Mutating an antibody Fv against the UPF0212 protein Mhun_0078

The surface this Fv covered on Mhun_0078, from Methanospirillum hungatei JF-1, ran from one face of a helix across several strands to the ends of the chain. It was rich in acidic side chains, with lysines and hydrophobic patches between them. All structures and binding effects described here were computed, not measured.

Target: MPDYLVVLESAWTIRDADSVDDAISIAISEAGKRLNPTAKFVEVEAGILSCPYCEEELPCTLIVARTALVGVKMEMKVYKADSEEHARRIALSTIGKALRDIPLEIIEVEEL

Starting Fv: VH: QVQLQESGPGLVKPSETLSLTCTVSGFKVNFYNLHWVRQAPGKGLEWLGVIWASGGTNYNTPFTSRLTISVDTSKNQFSLKLSSVTAADTAVYYCARSESISELHWGQGTLVTVSS VL: EIVLTQSPDFQSVTPKEKVTITCRASQSVRPWLHWYQQKPDQSPKLLIKHVSKLLSGIPSRFSGSGSGTDFTLTINSLEAEDAATYYCQQNFDKPRTFGQGTKLEIK

In silico complex, binder last:
């Protein structure tokens, strides 16, 4: 059974943000805290998303009334899945349980 | 363009603390996972540890009591401190940033010699 | 921790010949095994990730294979610029570890 690399994105609402950089840092920090218990058999590395519609490499982050929406990218190793669909279910279950009510979507799956 | 450059004293006395700084350009240090790796002269590569974008650290087992990796977001730098050094700590030290879960972008490396 | 043992430690090779370097892991690590090239006074350069995936810009004469605990880096027609030290590296489990290296020289 092959291993898979699954790339996910999540959307974070950050209240009381002072700047774009602060909002991004808070989101990444909170994602890391929630995912820490899953790190033993899963390696997750977080980074910010680049806006796919912007000509510049800027994070897609909006601040209105001191509230920011921040996109966070995560990569997950999935060991020995039966299929791509099985790898997707493992990743969504593992990350979704850790993040709970944070919106989550798989954006890429690679069979290794 | 992503670049990393190590800096610090090239000579450190035994029992003292080795302190290095990685100065970066093209990215913000608090958004990425950041690594230190070293290579003793004529020897192989040894992974020392990582500081996660979230602020947590993970150190290679032999270094857990001596190693500190930290980030300075105001200067856009990250650093390594290795306490109680001996001649065995003489090495080229590399800083690196994650590109992905299996890829690193490496700095240039700096030689640190531990000698009386 | 996972120990990676390379063979040979050193090899002197004639240009245009095929070169094979092996890496043996102390436990199963596939596919989390990668190959680096390091030239004198340079930082390591990733050639191949996940056993066999060639990075962009790396010549097609480089290839990787392997399964379980046994892995091979192959250079199918050695060029002068391939003189370097080669390391395998795993990130299957923490800590990340490297093999001891294989130095290639040109005869």
């Amino acid at each position: 059974m092959p291993d898979y690399l699954v790339v996910l994105e999540s959307a974070w609402t950050i209240r009381d943000a002072d700047s774009v950089d602060d909002a991004i840092s808070i989101a990444i920090s909170e994602a890391g805290k929630r995912l820490n218990p899953t790190a033993k058999f899963v390696e997750v590395e977080a980074g910010i998303l680049s806006c796919p519609y912007c000509e510049e490499e800027l994070p897609c982050t909006l601040i209105v009334a001191r509230t920011a929406l921040v996109g966070v990218k995560m990569e997950m190793k999935v060991y020995k899945a039966d299929s791509e669909e099985h790898a997707r279910r493992i990743a969504l279950s593992t990350i979704g349980k850790a993040l709970r009510d944070i919106p989550l979507e798989i954006i890429e799956v690679e069979e290794l | 363009q992503v670049q990393l450059q190590e800096s610090g004293p090239g000579l450190v006395k035994p029992s003292e603390t080795l302190s290095l700084t990685c100065t970066v350009s093209g990215f913000k240090v608090n958004f990425y996972n950041l690594h230190w790796v070293r290579q003793a002269p004529g020897k192989g590569l040894e992974w020392l540890g990582v500081i996660w974008a979230s602020g947590g650290t993970n150190y290679n087992t032999p270094f857990t009591s001596r190693l500190t990796i930290s980030v300075d977001t105001s200067k856009n730098q990250f650093s390594l401190k290795l306490s109680s050094v001996t001649a065995a700590d003489t090495a080229v030290y590399y800083c690196a940033r994650s590109e992905s879960i299996s890829e690193l972008h490496w700095g240039q490396g700096t030689l640190v010699t531990v000698s009386s | 921790e996972i120990v990676l043992t390379q063979s040979p430690d050193f090899q002197s090779v004639t240009p245009k010949e095929k070169v094979t370097i092996t890496c043996r892991a102390s436990q199963s690590v596939r596919p989390w095994l990668h190959w680096y090239q390091q030239k004198p006074d340079q930082s390591p350069k990733l050639l191949i990730k996940h056993v066999s995936k060639l990075l962009s810009g790396i010549p097609s004469r480089f290839s990787g294979s392997g399964s379980g605990t046994d892995f091979t880096l192959t250079i199918n027609s050695l060029e002068a610029e391939d003189a370097a030290t080669y390391y395998c590296q795993q990130n299957f489990d923490k800590p990340r570890t490297f093999g001891q290296g294989t130095k290639l020289e040109i005869k």

Residues are numbered sequentially along each chain, not by an antibody scheme. Heavy-chain and light-chain residues belong to the Fv, and the contact partners named for them belong to the target. Each mutant was built on the best design so far, initially the starting Fv.

1. Heavy-chain N33→S came with light-chain F92→D and D93→E. The phenylalanine had rested on target Y79, its backbone hydrogen-bonding to K77 and Y79; the other two made only glancing contacts. Predicted binding was probably reduced, and the starting Fv stayed. Light-chain D92 hydrogen-bonded to Y79 but lost the packing and backbone bonds, plausibly a poor trade.

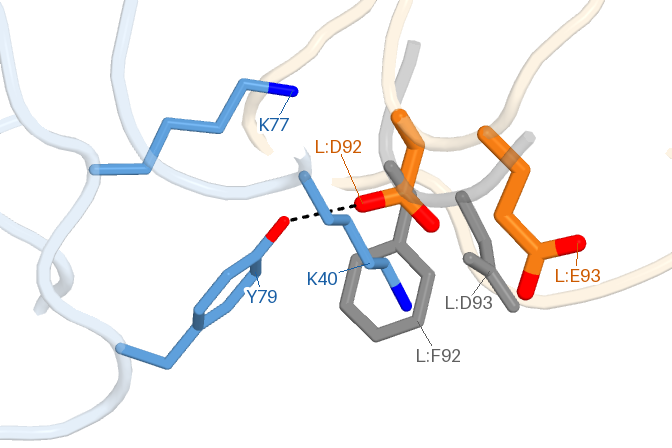
Light-chain F92→D and D93→E near target K40, K77 and Y79, with old side chains gray, new ones orange and target residues blue. These views use one predicted model apiece and draw its polar contacts as dashes; the text counts only contacts that most of the models share.

2. Heavy-chain N30→H, S54→F and I101→Y joined light-chain P31→L. In order, the old residues had touched target S25; S29 and G32; L5, E43, E45, E75 and K77; and D3 and L112. Predicted binding was essentially unchanged, so none was kept. Heavy-chain Y101 retained most of the packing and hydrogen-bonded to E43, and heavy-chain F54 lay against the helix, but the S25 bond disappeared. Gains and losses may have cancelled.

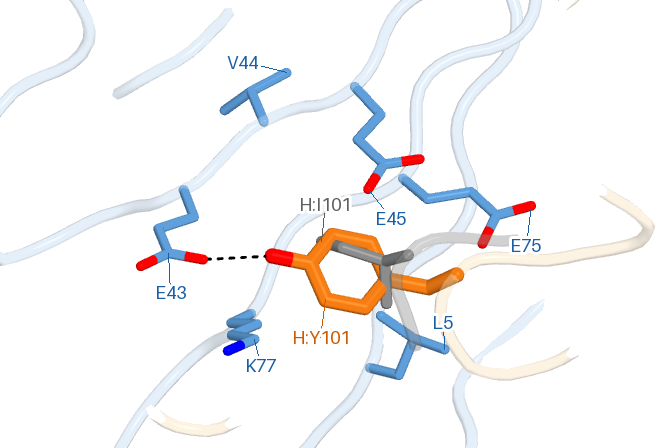
Heavy-chain I101→Y among target L5, E43, E45, E75 and K77.

3. This mutant combined heavy-chain F31→Y, W52→N and I101→M with light-chain R96→Y. The phenylalanine had contacted target D21, I24, I28 and I48, the isoleucine had sat on the strands, and the tryptophan and arginine had both engaged E45. Predicted affinity probably decreased, and the set was dropped. Heavy-chain Y31 hydrogen-bonded to D21 and heavy-chain M101 packed much like isoleucine, but losing the tryptophan packing and arginine salt bridge at E45 may have outweighed that.

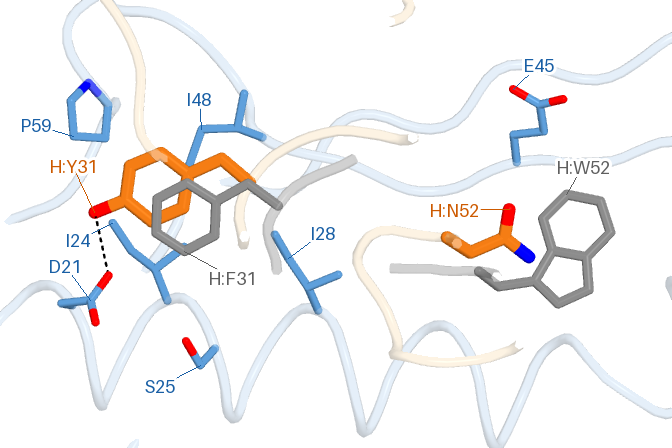
Heavy-chain F31→Y and W52→N with target D21, I24, E45, I48 and P59.

4. Heavy-chain K28→S and A53→P accompanied light-chain P31→A. The lysine had formed a salt bridge with target D21, the alanine had grazed I28, and the proline had met D3 and L112. Predicted binding held about level, leaving the starting Fv in place. Heavy-chain P53 packed against I28 and heavy-chain R97 paired with E57, perhaps offsetting the lost D21 bridge.

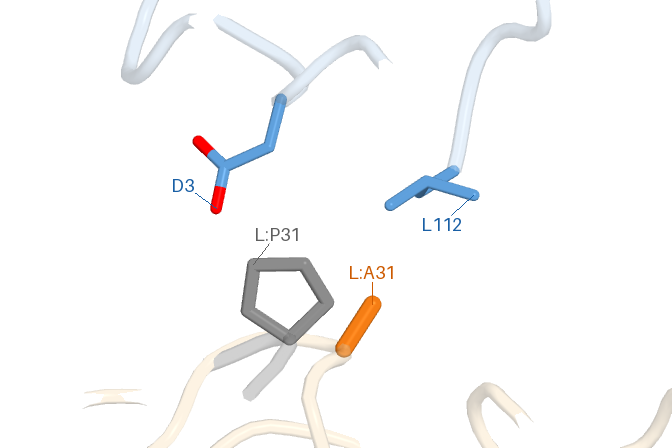
Light-chain P31→A beside target D3 and L112.

5. Heavy-chain K28→H, A53→F and S54→E all faced the target helix, where the old residues had reached D21, I28, S29 and G32. Predicted affinity decreased, and nothing was carried forward. Heavy-chain F53 and E54 packed against G32 and P37, but the D21 salt bridge and the heavy-chain N30 bond to S25 were gone. The added bulk may have shifted the Fv along the helix.

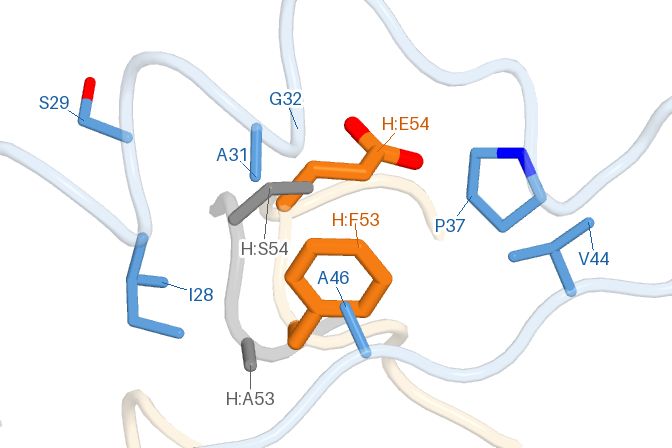
Heavy-chain A53→F and S54→E with target I28, S29, G32, P37 and A46.

6. Heavy-chain F31→Y and L34→K were combined with light-chain K94→Y. The phenylalanine had lain against target D21, I24, I28 and I48, the leucine had no stable contact, and the lysine had skimmed A39. Predicted binding was improved, making this the best design so far. Heavy-chain Y31 hydrogen-bonded to D21 while still touching I24, light-chain Y94 hydrogen-bonded to E43, and heavy-chain K34 found no partner. Tyrosine hydroxyls suit exposed carboxylates, a likely explanation, though no single mutation was isolated.

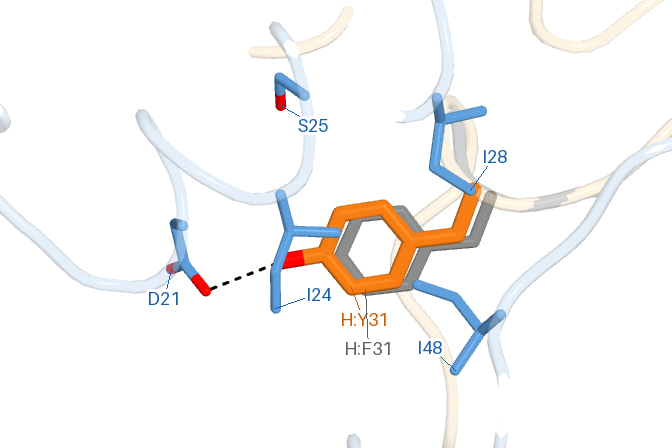
Heavy-chain F31→Y near target D21, I24, I28 and I48.

7. Next came heavy-chain W52→R and G56→S with light-chain P31→A. In this background neither heavy-chain residue had a lasting contact, while the proline lay on target D3 and L112. Predicted affinity increased, and all three were kept. The new residues hardly touched the target, but neighboring light-chain R30 gained a salt bridge to D3 and a hydrogen bond to the M1 backbone. Removing proline may have let the loop adjust, although the same mutation came with no net gain in mutant 4.

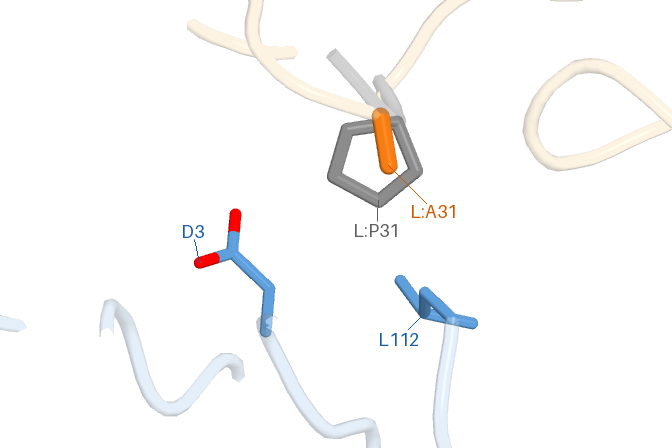
Light-chain P31→A with target D3 and L112.

8. Heavy-chain N30→E, Y31→F and E99→N joined light-chain A31→W. The asparagine and tyrosine had hydrogen-bonded to target S25 and D21 respectively, the glutamate had sat near E57, and the alanine had brushed D3 and L112. Predicted binding was reduced, so the set was discarded. Both hydrogen bonds vanished and heavy-chain E30 put negative charge beside D21, which probably cost more than light-chain W31 gained against P2, D3 and L112.

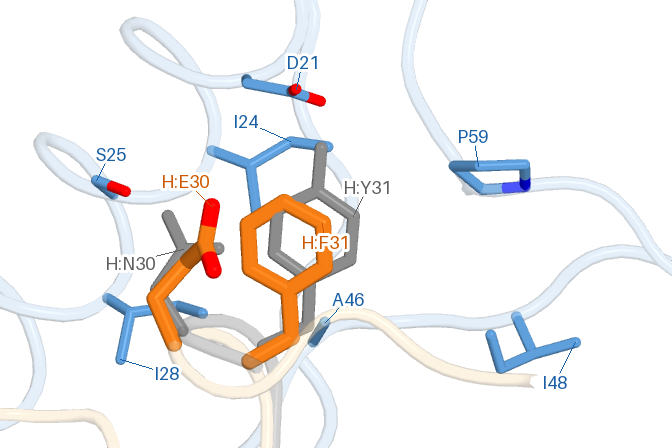
Heavy-chain Y31→F and N30→E near target D21, I24, S25 and A46.

9. Light-chain R30→I, A31→I and W32→E rewrote part of CDR-L1. The arginine had engaged target M1, D3 and K80, the alanine had touched little, and the tryptophan had hydrogen-bonded to D3 while covering K77, Y79 and L112. Predicted affinity fell, and the mutant was set aside. Light-chain E32 formed a salt bridge with K77 and a hydrogen bond with Y79, and both isoleucines found packing. This apparently did not replace the polar bonds to D3 and the broad indole contact.

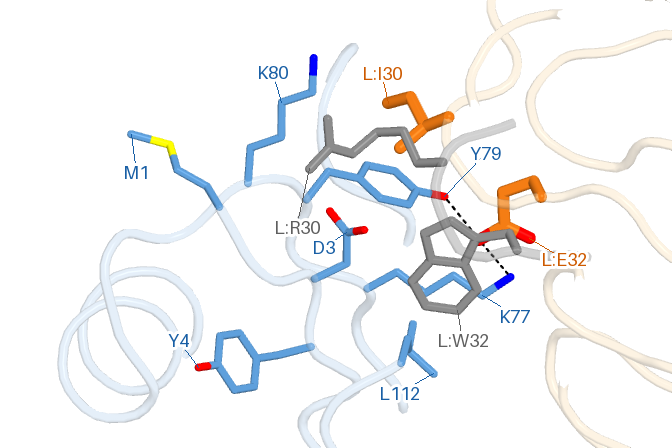
Light-chain W32→E and R30→I with target M1, D3, K77, Y79 and L112.

10. Heavy-chain S100→R, at a serine that had only grazed target E75, came with light-chain R30→A and W32→Q, at the pair holding D3. Predicted binding was greatly reduced, and none was retained. Heavy-chain R100 formed salt bridges with E75, E108 and E110, and light-chain Q32 hydrogen-bonded to K77. As in mutant 9, however, both light-chain side chains let go of D3, a likely cost that the new ion pairs did not cover.

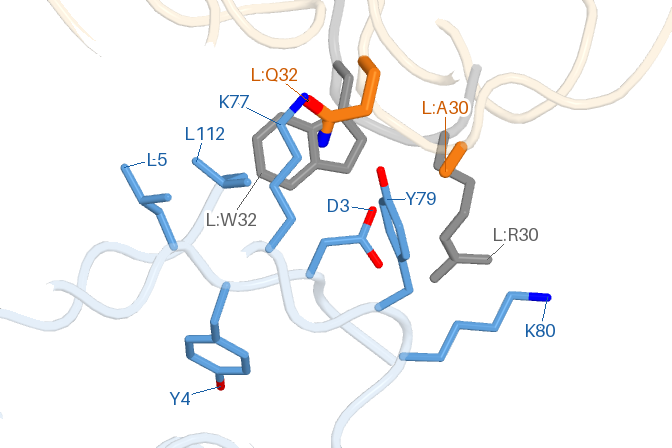
Light-chain W32→Q and R30→A among target D3, K77, Y79, K80 and L112.

11. Heavy-chain G26→K and N33→M were paired with light-chain W32→D and N91→E. The old heavy-chain residues had skimmed target E57 and hydrogen-bonded to E45, respectively; the tryptophan had spanned D3, K77, Y79 and L112, and the light-chain N91 backbone had bonded to K77. There was no clear change in predicted binding, so mutant 7 remained the best design so far. Light-chain D32 and E91 both formed salt bridges with K77. With light-chain R30 still present, these may have compensated for the tryptophan.

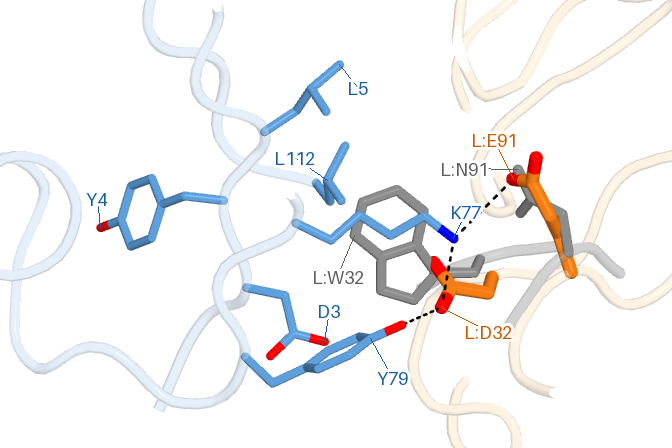
Light-chain W32→D and N91→E with target D3, K77, Y79 and L112.

12. Heavy-chain S54→L, S100→H and I101→R were made together. The serines had touched target G32 and, faintly, E75; the isoleucine had nestled among L5, E45, E75 and K77, with a backbone hydrogen bond to E75. Predicted affinity decreased sharply, and the mutant was rejected. The Fv could not be placed reliably on the target, so no contacts explained the result. One guess is that arginine fitted poorly where uncharged isoleucine, tyrosine and methionine had packed.

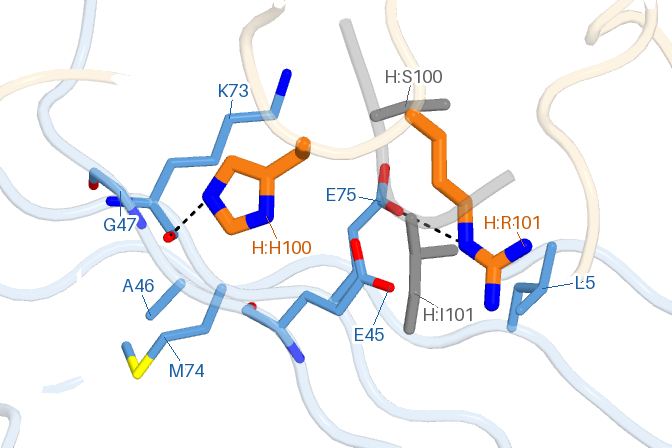
Heavy-chain I101→R and S100→H with target L5, E45, K73 and E75.

13. Heavy-chain S56→G and I101→M accompanied light-chain R30→S and R96→Y. The serine had no regular partner, the isoleucine had occupied its site on the strands, and the arginines had paired with target D3 and E43 respectively. Predicted binding was about unchanged, and the mutations were not adopted. Heavy-chain M101 preserved similar packing and the E75 backbone bond, while light-chain S30 hydrogen-bonded to D3. These substitutes may have cushioned the loss of the salt bridges.

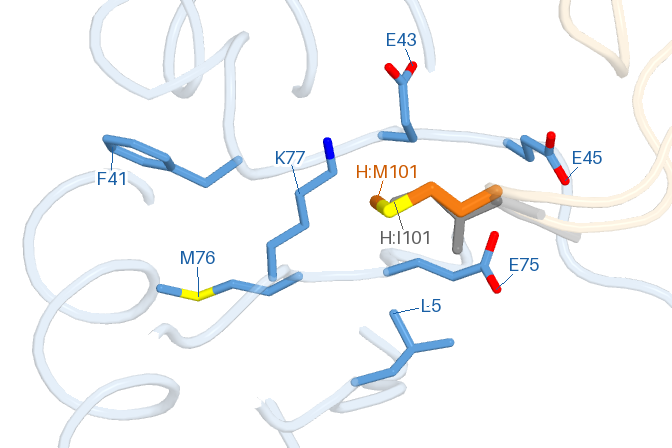
Heavy-chain I101→M among target L5, E43, E75 and K77.

14. Heavy-chain A53→F and S54→Q joined light-chain N91→Y and R96→K. The old heavy-chain pair had lain by target I28 and G32, the asparagine backbone had bonded to K77, and the arginine had paired with E43. The result was lower predicted affinity, and mutant 7 stood. Heavy-chain F53 packed against I28 and A46 and light-chain Y91 hydrogen-bonded to E43 and E45, but light-chain K96 made no stable contact. That loss, or bulk beside the helix as in mutant 5, may have been responsible.

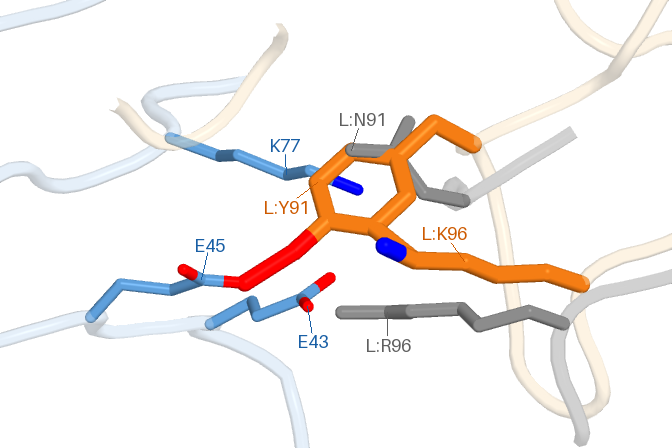
Light-chain N91→Y and R96→K near target E43, E45 and K77.

15. Heavy-chain N58→D, E99→I and L104→F came with light-chain N91→D. The glutamate had sat near the like-charged target E57, the light-chain asparagine had bonded to K77 through its backbone, and the other two had no consistent contact. Predicted binding was slightly improved, and all four were kept. Heavy-chain I99 only grazed K73, and light-chain D91 retained the backbone bond. Less repulsion from E57 and a negative charge near K77 could each have helped.

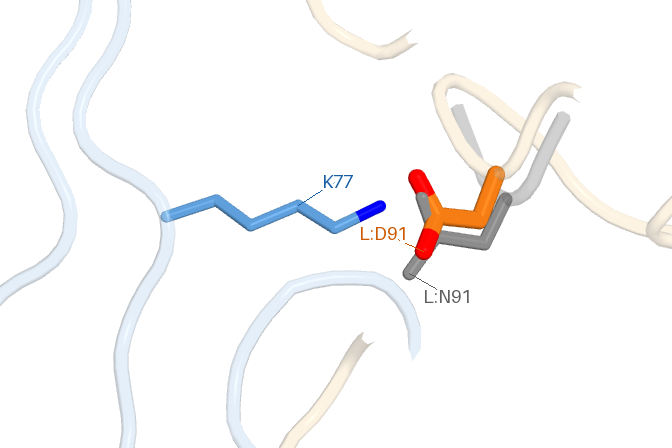
Light-chain N91→D beside target K77.

Mutant 15 was the best design overall, combining the mutations of mutants 6, 7 and 15. Its predicted binding was greatly improved over the starting Fv, and its interface was modelled with confidence.

Final Fv: VH: QVQLQESGPGLVKPSETLSLTCTVSGFKVNYYNKHWVRQAPGKGLEWLGVIRASGSTDYNTPFTSRLTISVDTSKNQFSLKLSSVTAADTAVYYCARSISISEFHWGQGTLVTVSS VL: EIVLTQSPDFQSVTPKEKVTITCRASQSVRAWLHWYQQKPDQSPKLLIKHVSKLLSGIPSRFSGSGSGTDFTLTINSLEAEDAATYYCQQDFDYPRTFGQGTKLEIK

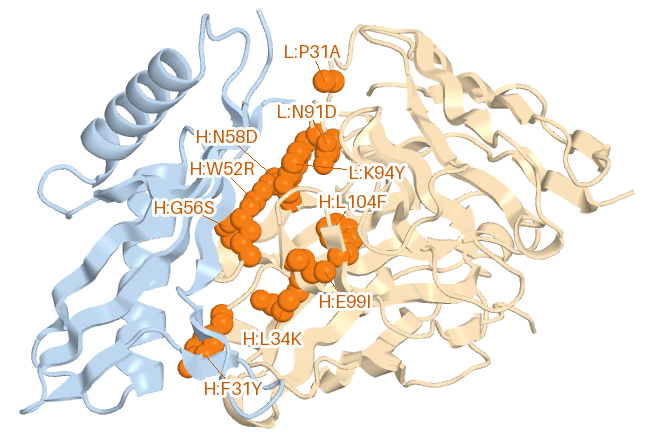
The final complex, with the target pale blue, the Fv pale orange and side chains that differ from the start as orange spheres.

Because mutations always came in groups, this target's preferences at single positions remain inferences. Along the helix, the predictions favored hydrogen-bond donors: heavy-chain K28 and Y31 for target D21, and heavy-chain N30 for S25. On the strands they favored an uncharged packing residue at heavy-chain 101, with its backbone bonded to target E75. Around it, heavy-chain Y32, N33, R97 and S98 supplied polar partners for target E43, E45 and E57.

Near the target's chain ends, the favored arrangement had light-chain R30 and W32 holding D3, with the indole also covering K77, Y79 and L112. Serine at light-chain 30, or acids at light-chain 32 and 91 together, appeared tolerable. An aromatic ring at light-chain 92 against Y79, the light-chain 91 backbone on K77, and light-chain K53 opposite E110 rounded out that side.

The predictions argued against replacing light-chain R30 and W32 together, an acid beside target D21 or at light-chain 92, phenylalanine at heavy-chain 53 with a larger neighbor at 54, and possibly arginine at heavy-chain 101. Even on this acidic surface, they favored preserving the existing packing and hydrogen bonds over trading them for new salt bridges.